# Antibody Fv against a Bacillota site-specific integrase

The target is a site-specific integrase from Bacillota, possibly a single domain of it.

Target sequence: MRTRIYRVQLFIDYLDDYGITSLSSLTAQHLSEYTRTIAGYHKKSISAILTTLRSFLRFLYLNGYHEKDNR

Starting Fv, with each chain numbered sequentially: VH: EVKLLESGGGLVQPGGSQKLSCAASGFTFGIGFMSWVRQAPGKGLEWIGEINKRSTFINYTPSLKDKFIISRDNAKNTLYLQMSKVRSEDTALYYCAREHPENIDYWGQGTTLTVSS VL: DIVMTQAAFSNPVTLGTSASISCRSSKSLLDDFGVTAFYWYLQKPGQSPQLLIYQVSNRFSGVPDRFSSSGSGTDFTLRISRVEAEDVGVYYCAQSTEDPWTFGGGTKLEIK

Structure prediction before any mutation:
Amino acid sequence: MRTRIYRVQLFIDYLDDYGITSLSSLTAQHLSEYTRTIAGYHKKSISAILTTLRSFLRFLYLNGYHEKDNR
Amino acid sequence: EVKLLESGGGLVQPGGSQKLSCAASGFTFGIGFMSWVRQAPGKGLEWIGEINKRSTFINYTPSLKDKFIISRDNAKNTLYLQMSKVRSEDTALYYCAREHPENIDYWGQGTTLTVSS
Amino acid sequence: DIVMTQAAFSNPVTLGTSASISCRSSKSLLDDFGVTAFYWYLQKPGQSPQLLIYQVSNRFSGVPDRFSSSGSGTDFTLRISRVEAEDVGVYYCAQSTEDPWTFGGGTKLEIK
């Protein structure tokens, strides 16, 4: 629970710096750009973070918050 | 160089209130979560809580939730801990800590709160 | 809350020999994504805690390679080869797999 919520909150905080105010405007480019900002982290941490965020984006798509599957 | 400097400690009467501050420098304060951790004299470490960049997610150790309020002012690079209804067991050294990305990696020197009877 | 258990004192060691410090968690620290959020911290006398090890076995920046850590699930061990005088202090284990963060009670490293 902690790790899923924590990782999503870090990503949302990142998006706020780039003016993303709606979940429906998230794109794969946003995730790709975020990945570059965390590239200095340990490899297993990066993998876990990205898996968490892809699951979150799929959740948004399946529940109608987003037009595209941006996993 | 990451630096965290706590202040605002001192002597407080039981039932009183106090606000601690933590000045941050040497890193981008608005990137991640910040934590408060305390250490009673001669005792171990107790995590108090954390706050995200936007102050939209604030999490506490459950037993401390009604006594402490964590806030931050990103324009001043400052983290705060508001304490209310303090008791003698709140006497401790209070540390500010950075989480980056998910790890508490740097700690301040701490500020001492002493609750006298 | 996850309880982190460690002995209050290590067995005293001779300078230049190896020491080990154990920590046990009341619950597995492996999360759903394959990460074990387990840490070691050192608090030297009169100082604030400093991070030694994150995610079980990764040394934090500037930590000498004579510090190593291993473990899985609920059982974790910090090893210090060639103990030096500056290694004296209290070693805390910690977890962040579940809220709240919890720390062990600390193990004081003693030198003969």

All structures and binding outcomes here are computational predictions, and none has been measured.

## Heavy CDR2 and the light-chain loops

Against the target, heavy Lys53→Ile with light Ser96→Arg makes for a worse predicted binder than the starting design, which is the first template. In the template, heavy Lys53 hydrogen-bonds with target Asp13 and forms a salt bridge with target Asp17, while the backbone of light Ser96 hydrogen-bonds to target Arg2. The mutant cannot be placed reliably on the target. Isoleucine has no charge to offer the acidic patch, and the new arginine may be repelled by Arg2, so either mutation could be responsible.

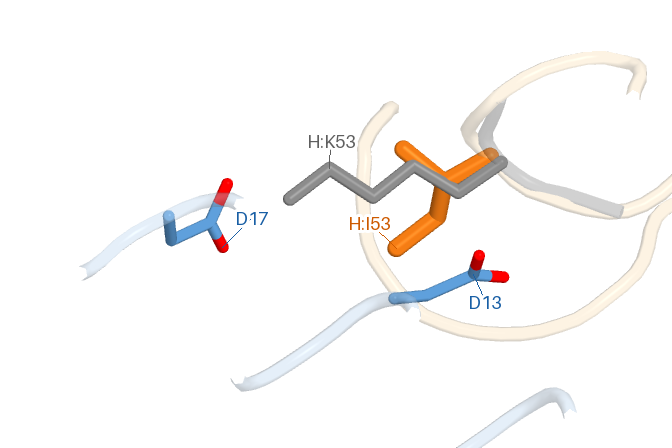
Heavy Lys53→Ile, laid onto the template's pose near target Asp13 and Asp17, with the old side chain in gray, the new one in orange and target residues in blue. The close-ups each come from a single predicted structure, whose polar contacts are dashed; the text goes by what most predictions agree on, which may be fewer bonds.

Upon light Phe33→Asp, the complex is predicted to form much more readily. The phenylalanine in CDR1 rests against target Ala48, Thr51 and Thr52. Aspartate still touches both threonines, and adds a salt bridge to target Arg4 and a hydrogen bond to Thr52. A small acid seems to suit this basic, hydroxyl-bearing surface better than a nonpolar ring does. Contacts also shift around target Ser45, whose hydrogen bond passes from light Gln55 to heavy Asn103. This mutant becomes the template.

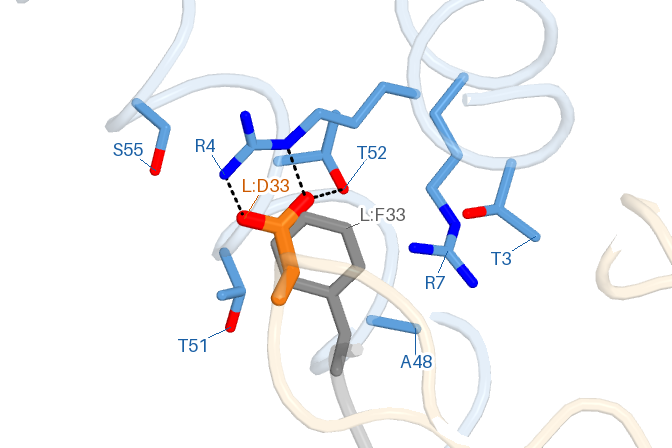
Light Phe33→Asp among target Arg4, Arg7, Ala48, Thr51 and Thr52.

Light Tyr54→Phe with light Thr97→Ser, set against the template, leaves the predicted advantage with the template. Tyr54, a framework residue, lies against target His42 and Lys44, whereas phenylalanine reaches only His42. Residue 97 in CDR3 just grazes the target's N-terminus in either form. The hydrogen bond from heavy Asn103 to target Ser45 also disappears, but other contacts form, and these small changes give no clear cause.

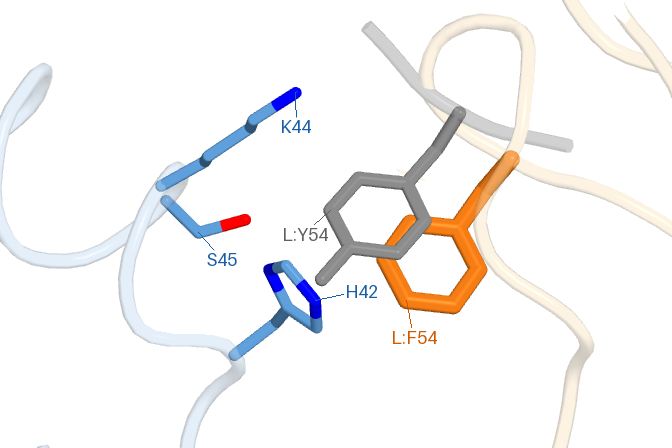
Light Tyr54→Phe beside target His42, Lys44 and Ser45.

According to the prediction, the mutant with light Asp32→Tyr and light Asp99→Ser binds far worse than the template. Asp32 normally sits against target Arg4, and Asp99 forms a salt bridge with target Arg2. With both replaced, no dependable binding arrangement emerges. Removing two acids from beside the target's arginines may cost too much attraction, or the bulky tyrosine may not fit.

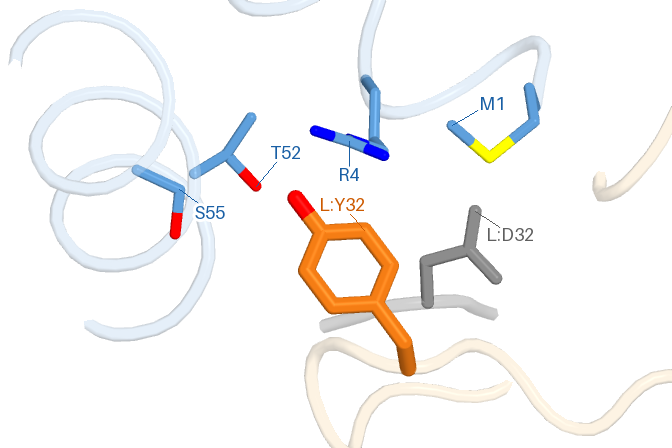
Light Asp32→Tyr near target Met1, Arg4 and Thr52.

## Heavy CDR1 and CDR3 at the central helix face

Carrying heavy Phe33→Tyr and heavy Pro101→Leu, the Fv is expected to be a much weaker binder than the template. Phe33 in CDR1 covers target Tyr6, Gln9 and Leu10. Pro101 in CDR3 nestles against target Tyr41, Ser45 and Ile49, and its backbone hydrogen-bonds to Tyr6. The mutant's position on the target is too uncertain to interpret. Leucine is larger than proline and leaves the backbone freer, which could reshape the loop.

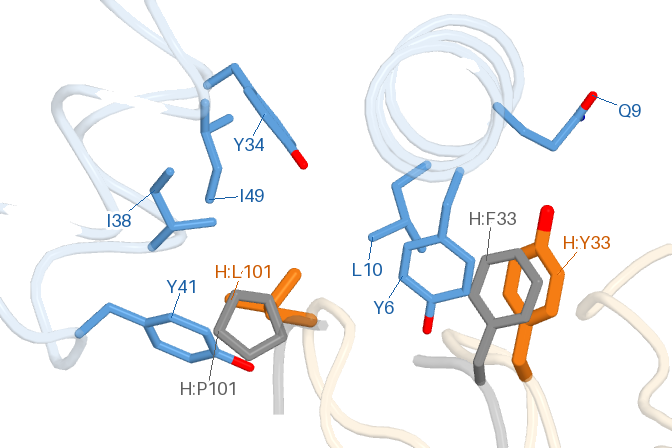
Heavy Pro101→Leu and heavy Phe33→Tyr with target Tyr6, Gln9, Leu10, Tyr41 and Ile49.

Against the target, heavy Phe33→Tyr with heavy Phe57→Ser makes for an essentially unchanged binder in the model, and the template stays. Tyrosine covers the same target residues as phenylalanine. In CDR2, Ser57 keeps the contact with target Gln9 but no longer reaches Ile5. Unless the two effects cancel, position 33 accepts either ring and the Ile5 contact is dispensable. This points to Pro101→Leu as the likelier problem in the previous mutant, although it is never tested alone.

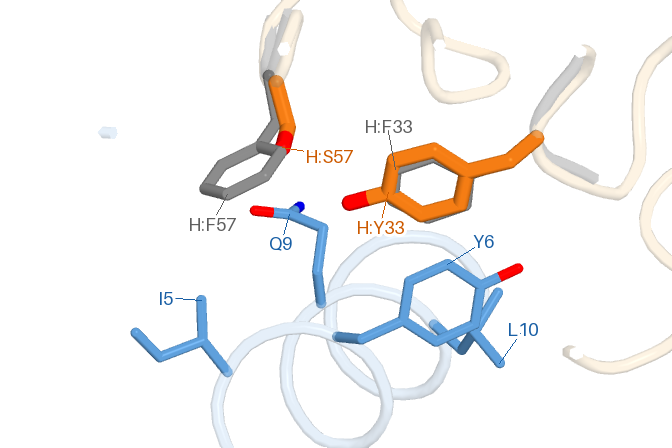
Heavy Phe33→Tyr and heavy Phe57→Ser against target Ile5, Tyr6, Gln9 and Leu10.

Upon heavy Asn103→Ser and light Asp31→His, the modelled complex forms far less readily. In the template, heavy Asn103 hydrogen-bonds to target Ser45, and light Asp31 both hydrogen-bonds to target Thr3 and pairs with target Arg7. The prediction settles on no trustworthy pose for the mutant. Histidine cannot stand in for a carboxylate beside arginine, which is a plausible cause, though the shorter serine may contribute.

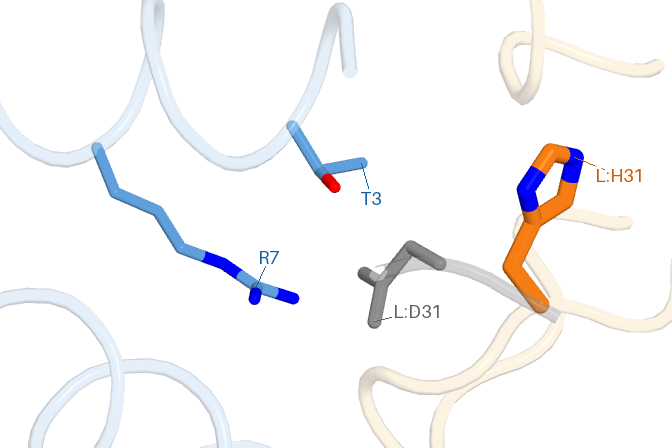
Light Asp31→His next to target Thr3 and Arg7.

Heavy Ile31→Pro versus the template gives a large advantage to the template in predicted binding. The isoleucine only brushes target Tyr41, and proline has no consistent contact, so the direct contacts do not explain a loss this large. Proline may distort CDR1, close to Phe33. Heavy Pro101 also loses touch with target Ser45 and Ile49.

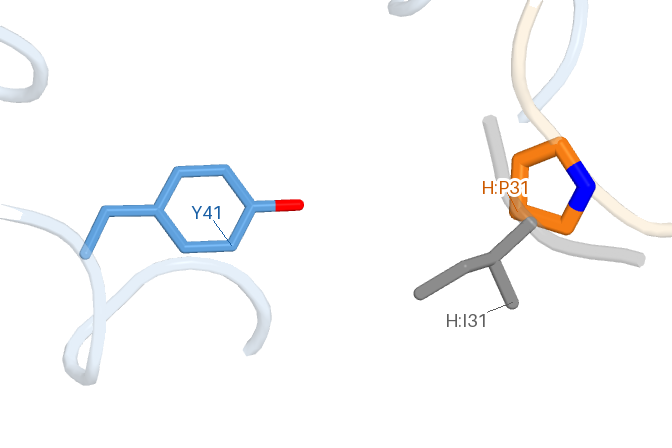
Heavy Ile31→Pro near target Tyr41.

According to the prediction, the heavy Glu102→Tyr mutant binds far worse than the template. The glutamate lies on target Tyr6 and forms a salt bridge with Arg7. Tyrosine touches more of the target, extending to Leu10 and Ile49, but offers Arg7 a neutral hydrogen bond in place of the charge pair. Heavy Glu99 and the backbone of heavy Pro101 also lose their hydrogen bonds to Tyr6, while heavy Glu50 picks one up. The extra packing apparently cannot make up for the lost charge and the rearrangement.

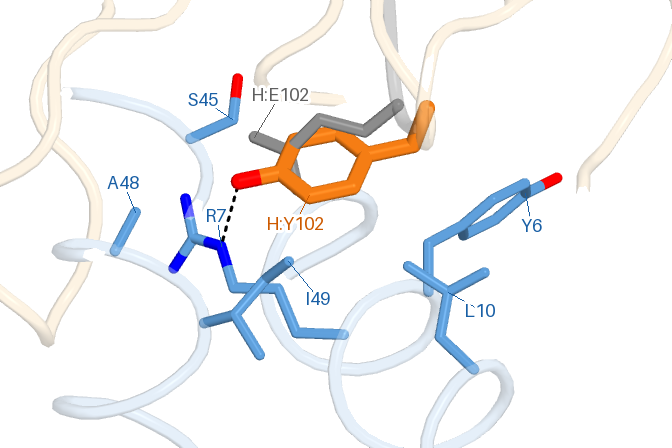
Heavy Glu102→Tyr among target Tyr6, Arg7, Leu10 and Ile49.

## The light chain around target Arg2, Arg7 and His42

Carrying light Val35→Tyr and light Asp99→Asn, the Fv is predicted to be a stronger binder than the template. Valine touches only target Ala48, while tyrosine spreads across Lys44, Ser45 and Ala48. Asn99 stays against target Arg2 and trades the salt bridge for a hydrogen bond, so a charge is not essential here. Light Asp33 also gains a salt bridge to target Arg7. The ring's wider coverage is a reasonable explanation, but the two mutations are not separated. Both enter the template.

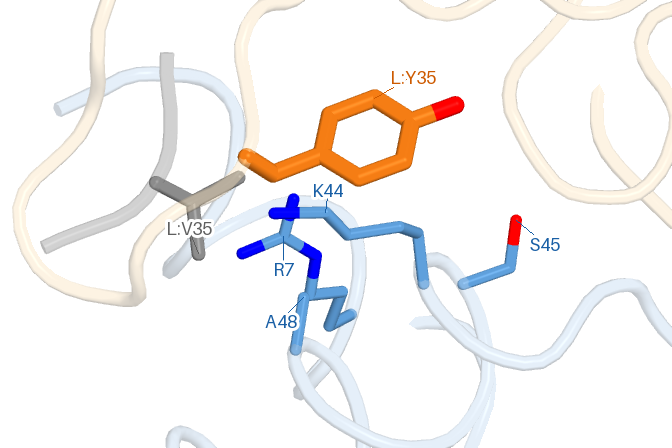
Light Val35→Tyr beside target Arg7, Lys44, Ser45 and Ala48.

Against the target, light Asp33→Glu with light Asn58→Lys makes for a far worse predicted binder. Glutamate keeps the salt bridges to target Arg4 and Arg7 and the hydrogen bond to Thr52, but lifts away from Ala48 and Thr51. Neighbouring light Asp31 loses its own salt bridge to Arg7. In CDR2, Lys58 still touches target His42 but lacks the hydrogen bond that asparagine makes. The longer acid may fit less snugly, and the lysine may be unwelcome near the target's basic residues.

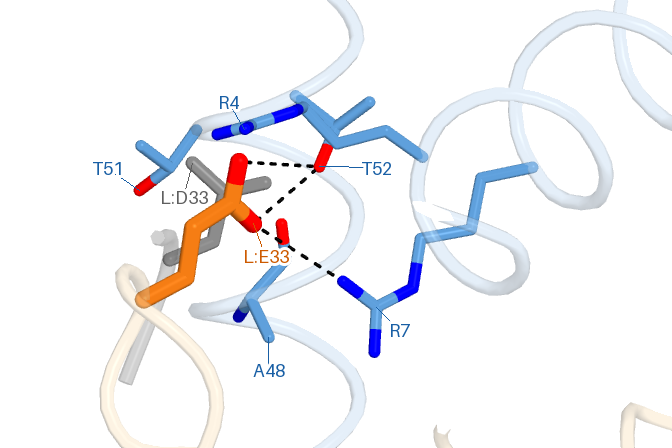
Light Asp33→Glu with target Arg4, Arg7, Ala48, Thr51 and Thr52.

Upon heavy Asn103→Glu and light Tyr54→Thr, the complex is predicted to form more readily. In this template heavy residue 103 has no lasting contact with the target, and glutamate adds none. Light Thr54 gives up the tyrosine's contact with target His42. Elsewhere, light Tyr35 shifts from target Lys44 to Arg7, and heavy Asn52 settles against target Gln9. Contacts at the mutated positions do not account for the gain, which might come from longer-range attraction to the target's basic residues or from extra room for the loops. Both mutations are kept in the template.

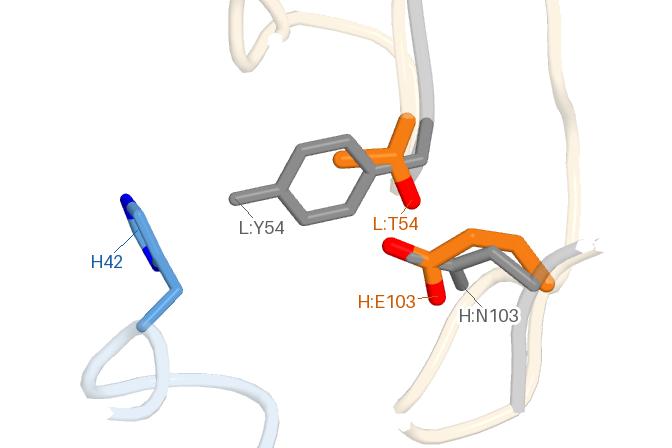
Light Tyr54→Thr and heavy Asn103→Glu, shown with target His42.

Light Asn99→Lys, compared with the template, hands a large predicted advantage to the template. Asparagine lies against target Arg2 and hydrogen-bonds to it, whereas the lysine mutant yields no convincing complex. Both aspartate and asparagine are accommodated here, so a long, positively charged side chain facing Arg2 is the likely difficulty.

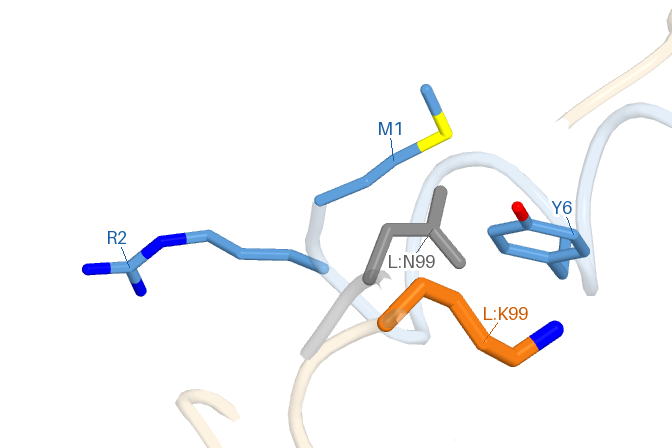
Light Asn99→Lys near target Met1, Arg2 and Tyr6.

## Along the helix from target Arg4 to Asp17

According to the prediction, the mutant with heavy Phe33→Asn and light Leu30→Thr binds worse than the template. Asparagine keeps touching target Tyr6 and hydrogen-bonds to Gln9, but leaves Leu10, which the ring covers. Light residue 30 goes from no stable contact to a glancing one with target Met1. Heavy His100 also loses its hydrogen bond to target Tyr41. Reduced hydrophobic coverage is the more evident suspect, though the light-chain mutation cannot be excluded.

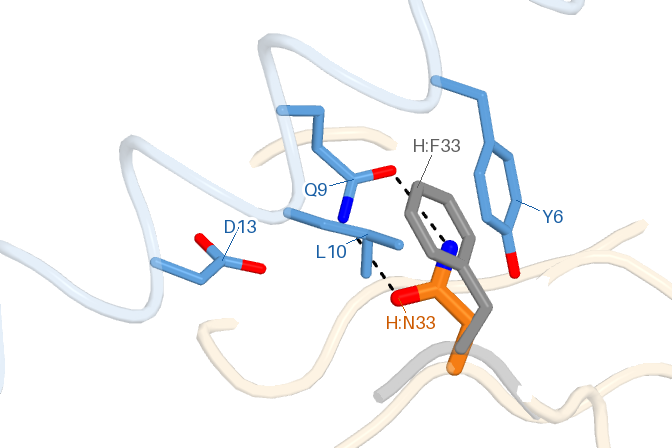
Heavy Phe33→Asn facing target Tyr6, Gln9, Leu10 and Asp13.

Carrying heavy Glu102→Asp and light Asp33→Ile, the Fv is expected to be a weaker binder than the template. The shorter heavy Asp102 stays on target Tyr6 but no longer reaches Arg7. Light Ile33 touches target Ala48 and Thr51, without the salt bridges to Arg4 and Arg7 or the hydrogen bond to Thr52. Light Asp32 takes over the pairing with Arg4, which may soften the loss. Both mutations withdraw a partner from Arg7, and their shares are unknown.

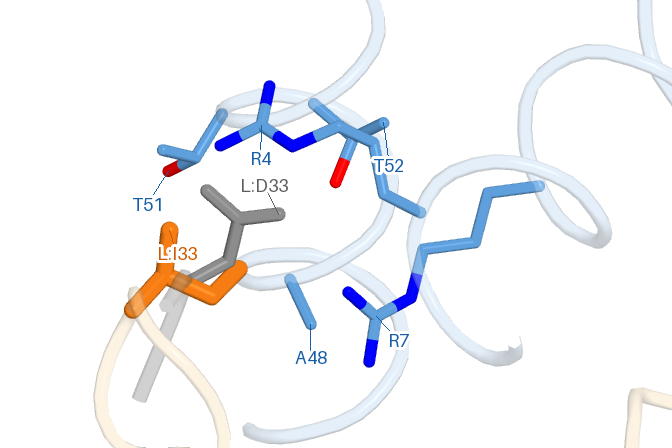
Light Asp33→Ile among target Arg4, Arg7, Ala48, Thr51 and Thr52.

Against the target, heavy Arg54→Asn with light Ser96→Trp makes for a much worse binder in the model. Arg54 lies along target Asp13 and Asp16 and forms a salt bridge with Asp13, while asparagine hardly reaches either. Light Trp96 keeps the backbone hydrogen bond to target Arg2 and leans on that residue, but light Asn99 loses its own hydrogen bond to it. Both the missing charge pair and crowding around Arg2 could contribute.

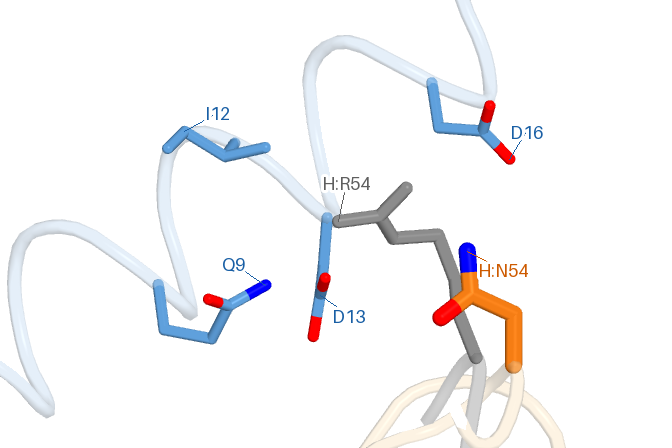
Heavy Arg54→Asn near target Gln9, Ile12, Asp13 and Asp16.

Upon heavy Arg54→Glu and heavy Phe57→His, the predicted complex forms less readily. Glutamate loses the salt bridge to target Asp13 and puts a negative charge close to Asp16 and Asp17. His57 keeps target Gln9 and loses Ile5, just as serine did in the mutant with unchanged predicted binding, so the charge reversal is the likelier cause. The drop is smaller than in the previous mutant, which suggests that light Trp96 had a cost of its own.

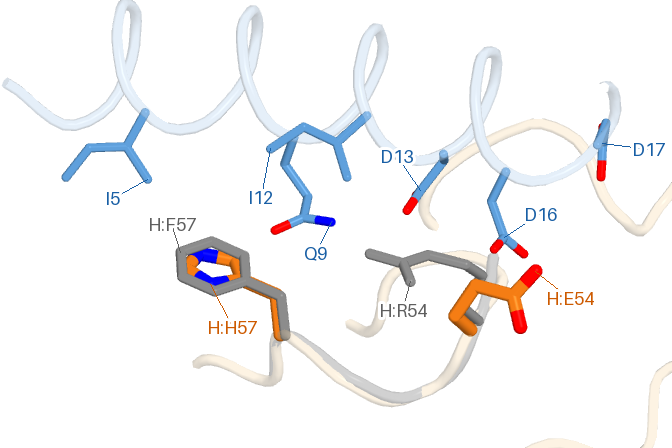
Heavy Arg54→Glu and heavy Phe57→His with target Ile5, Gln9, Asp13, Asp16 and Asp17.

Heavy Phe33→Glu versus the template gives a large predicted advantage to the template. Glutamate still touches target Tyr6 and Leu10 and hydrogen-bonds to Gln9, but it brings a negative charge onto a largely hydrophobic patch, close to target Asp13. Heavy His100 again loses its hydrogen bond to target Tyr41. Together with the tyrosine and asparagine mutants, this suggests that the position prefers an uncharged aromatic ring.

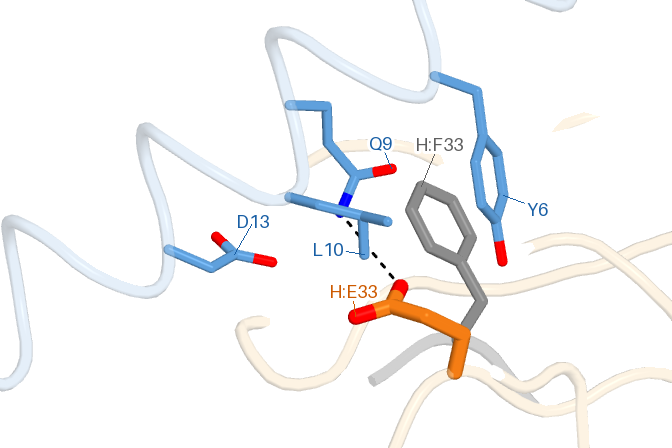
Heavy Phe33→Glu facing target Tyr6, Gln9, Leu10 and Asp13.

## The whole interface

The best design overall is the last template, which carries heavy Asn103→Glu and light Phe33→Asp, Val35→Tyr, Tyr54→Thr and Asp99→Asn. It is predicted to bind far better than the starting Fv, with moderate confidence in the modelled interface.

Final Fv: VH: EVKLLESGGGLVQPGGSQKLSCAASGFTFGIGFMSWVRQAPGKGLEWIGEINKRSTFINYTPSLKDKFIISRDNAKNTLYLQMSKVRSEDTALYYCAREHPEEIDYWGQGTTLTVSS VL: DIVMTQAAFSNPVTLGTSASISCRSSKSLLDDDGYTAFYWYLQKPGQSPQLLITQVSNRFSGVPDRFSSSGSGTDFTLRISRVEAEDVGVYYCAQSTENPWTFGGGTKLEIK

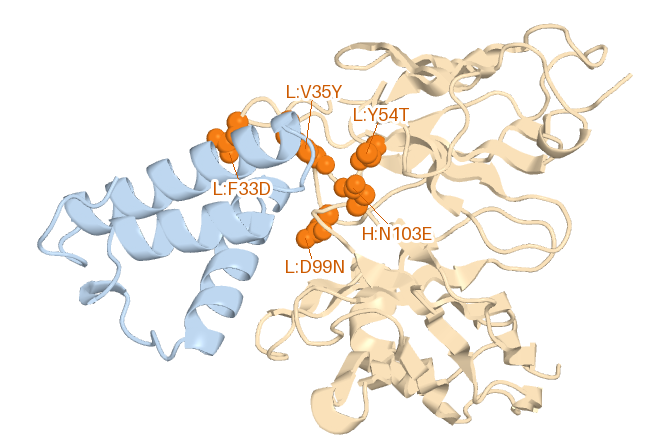
The final complex, with the target in pale blue, the Fv in pale orange and the side chains that differ from the start as orange spheres.

The predictions favor a binder that matches the changing chemistry along the target's first helix. At the basic end, target Arg4 and Arg7 call for acids of the right reach: aspartate at light 31 and 33, and glutamate at heavy 102. Light Asp33 is the only gain traced to a single mutation. Target Arg2 pairs with heavy Glu50 and Glu99 and accepts either asparagine or aspartate at light 99.

In the middle, target Tyr6, Gln9 and Leu10 favor an aromatic ring at heavy 33. At the acidic end, target Asp13, Asp16 and Asp17 appear to favor heavy Lys53 and Arg54, although neither is mutated alone. Light Tyr35 adds coverage of target Ser45 and Ala48, and its partner in heavy CDR3, Pro101, rests on target Tyr41. Heavy 57 seems tolerant, and light 54 need not touch the target.

The predictions argue against a positive charge facing target Arg2, a negative charge near the target's aspartates, and proline at heavy 31. They also discourage trading a salt bridge to Arg4 or Arg7 for a bulkier side chain, even one that touches more of the target.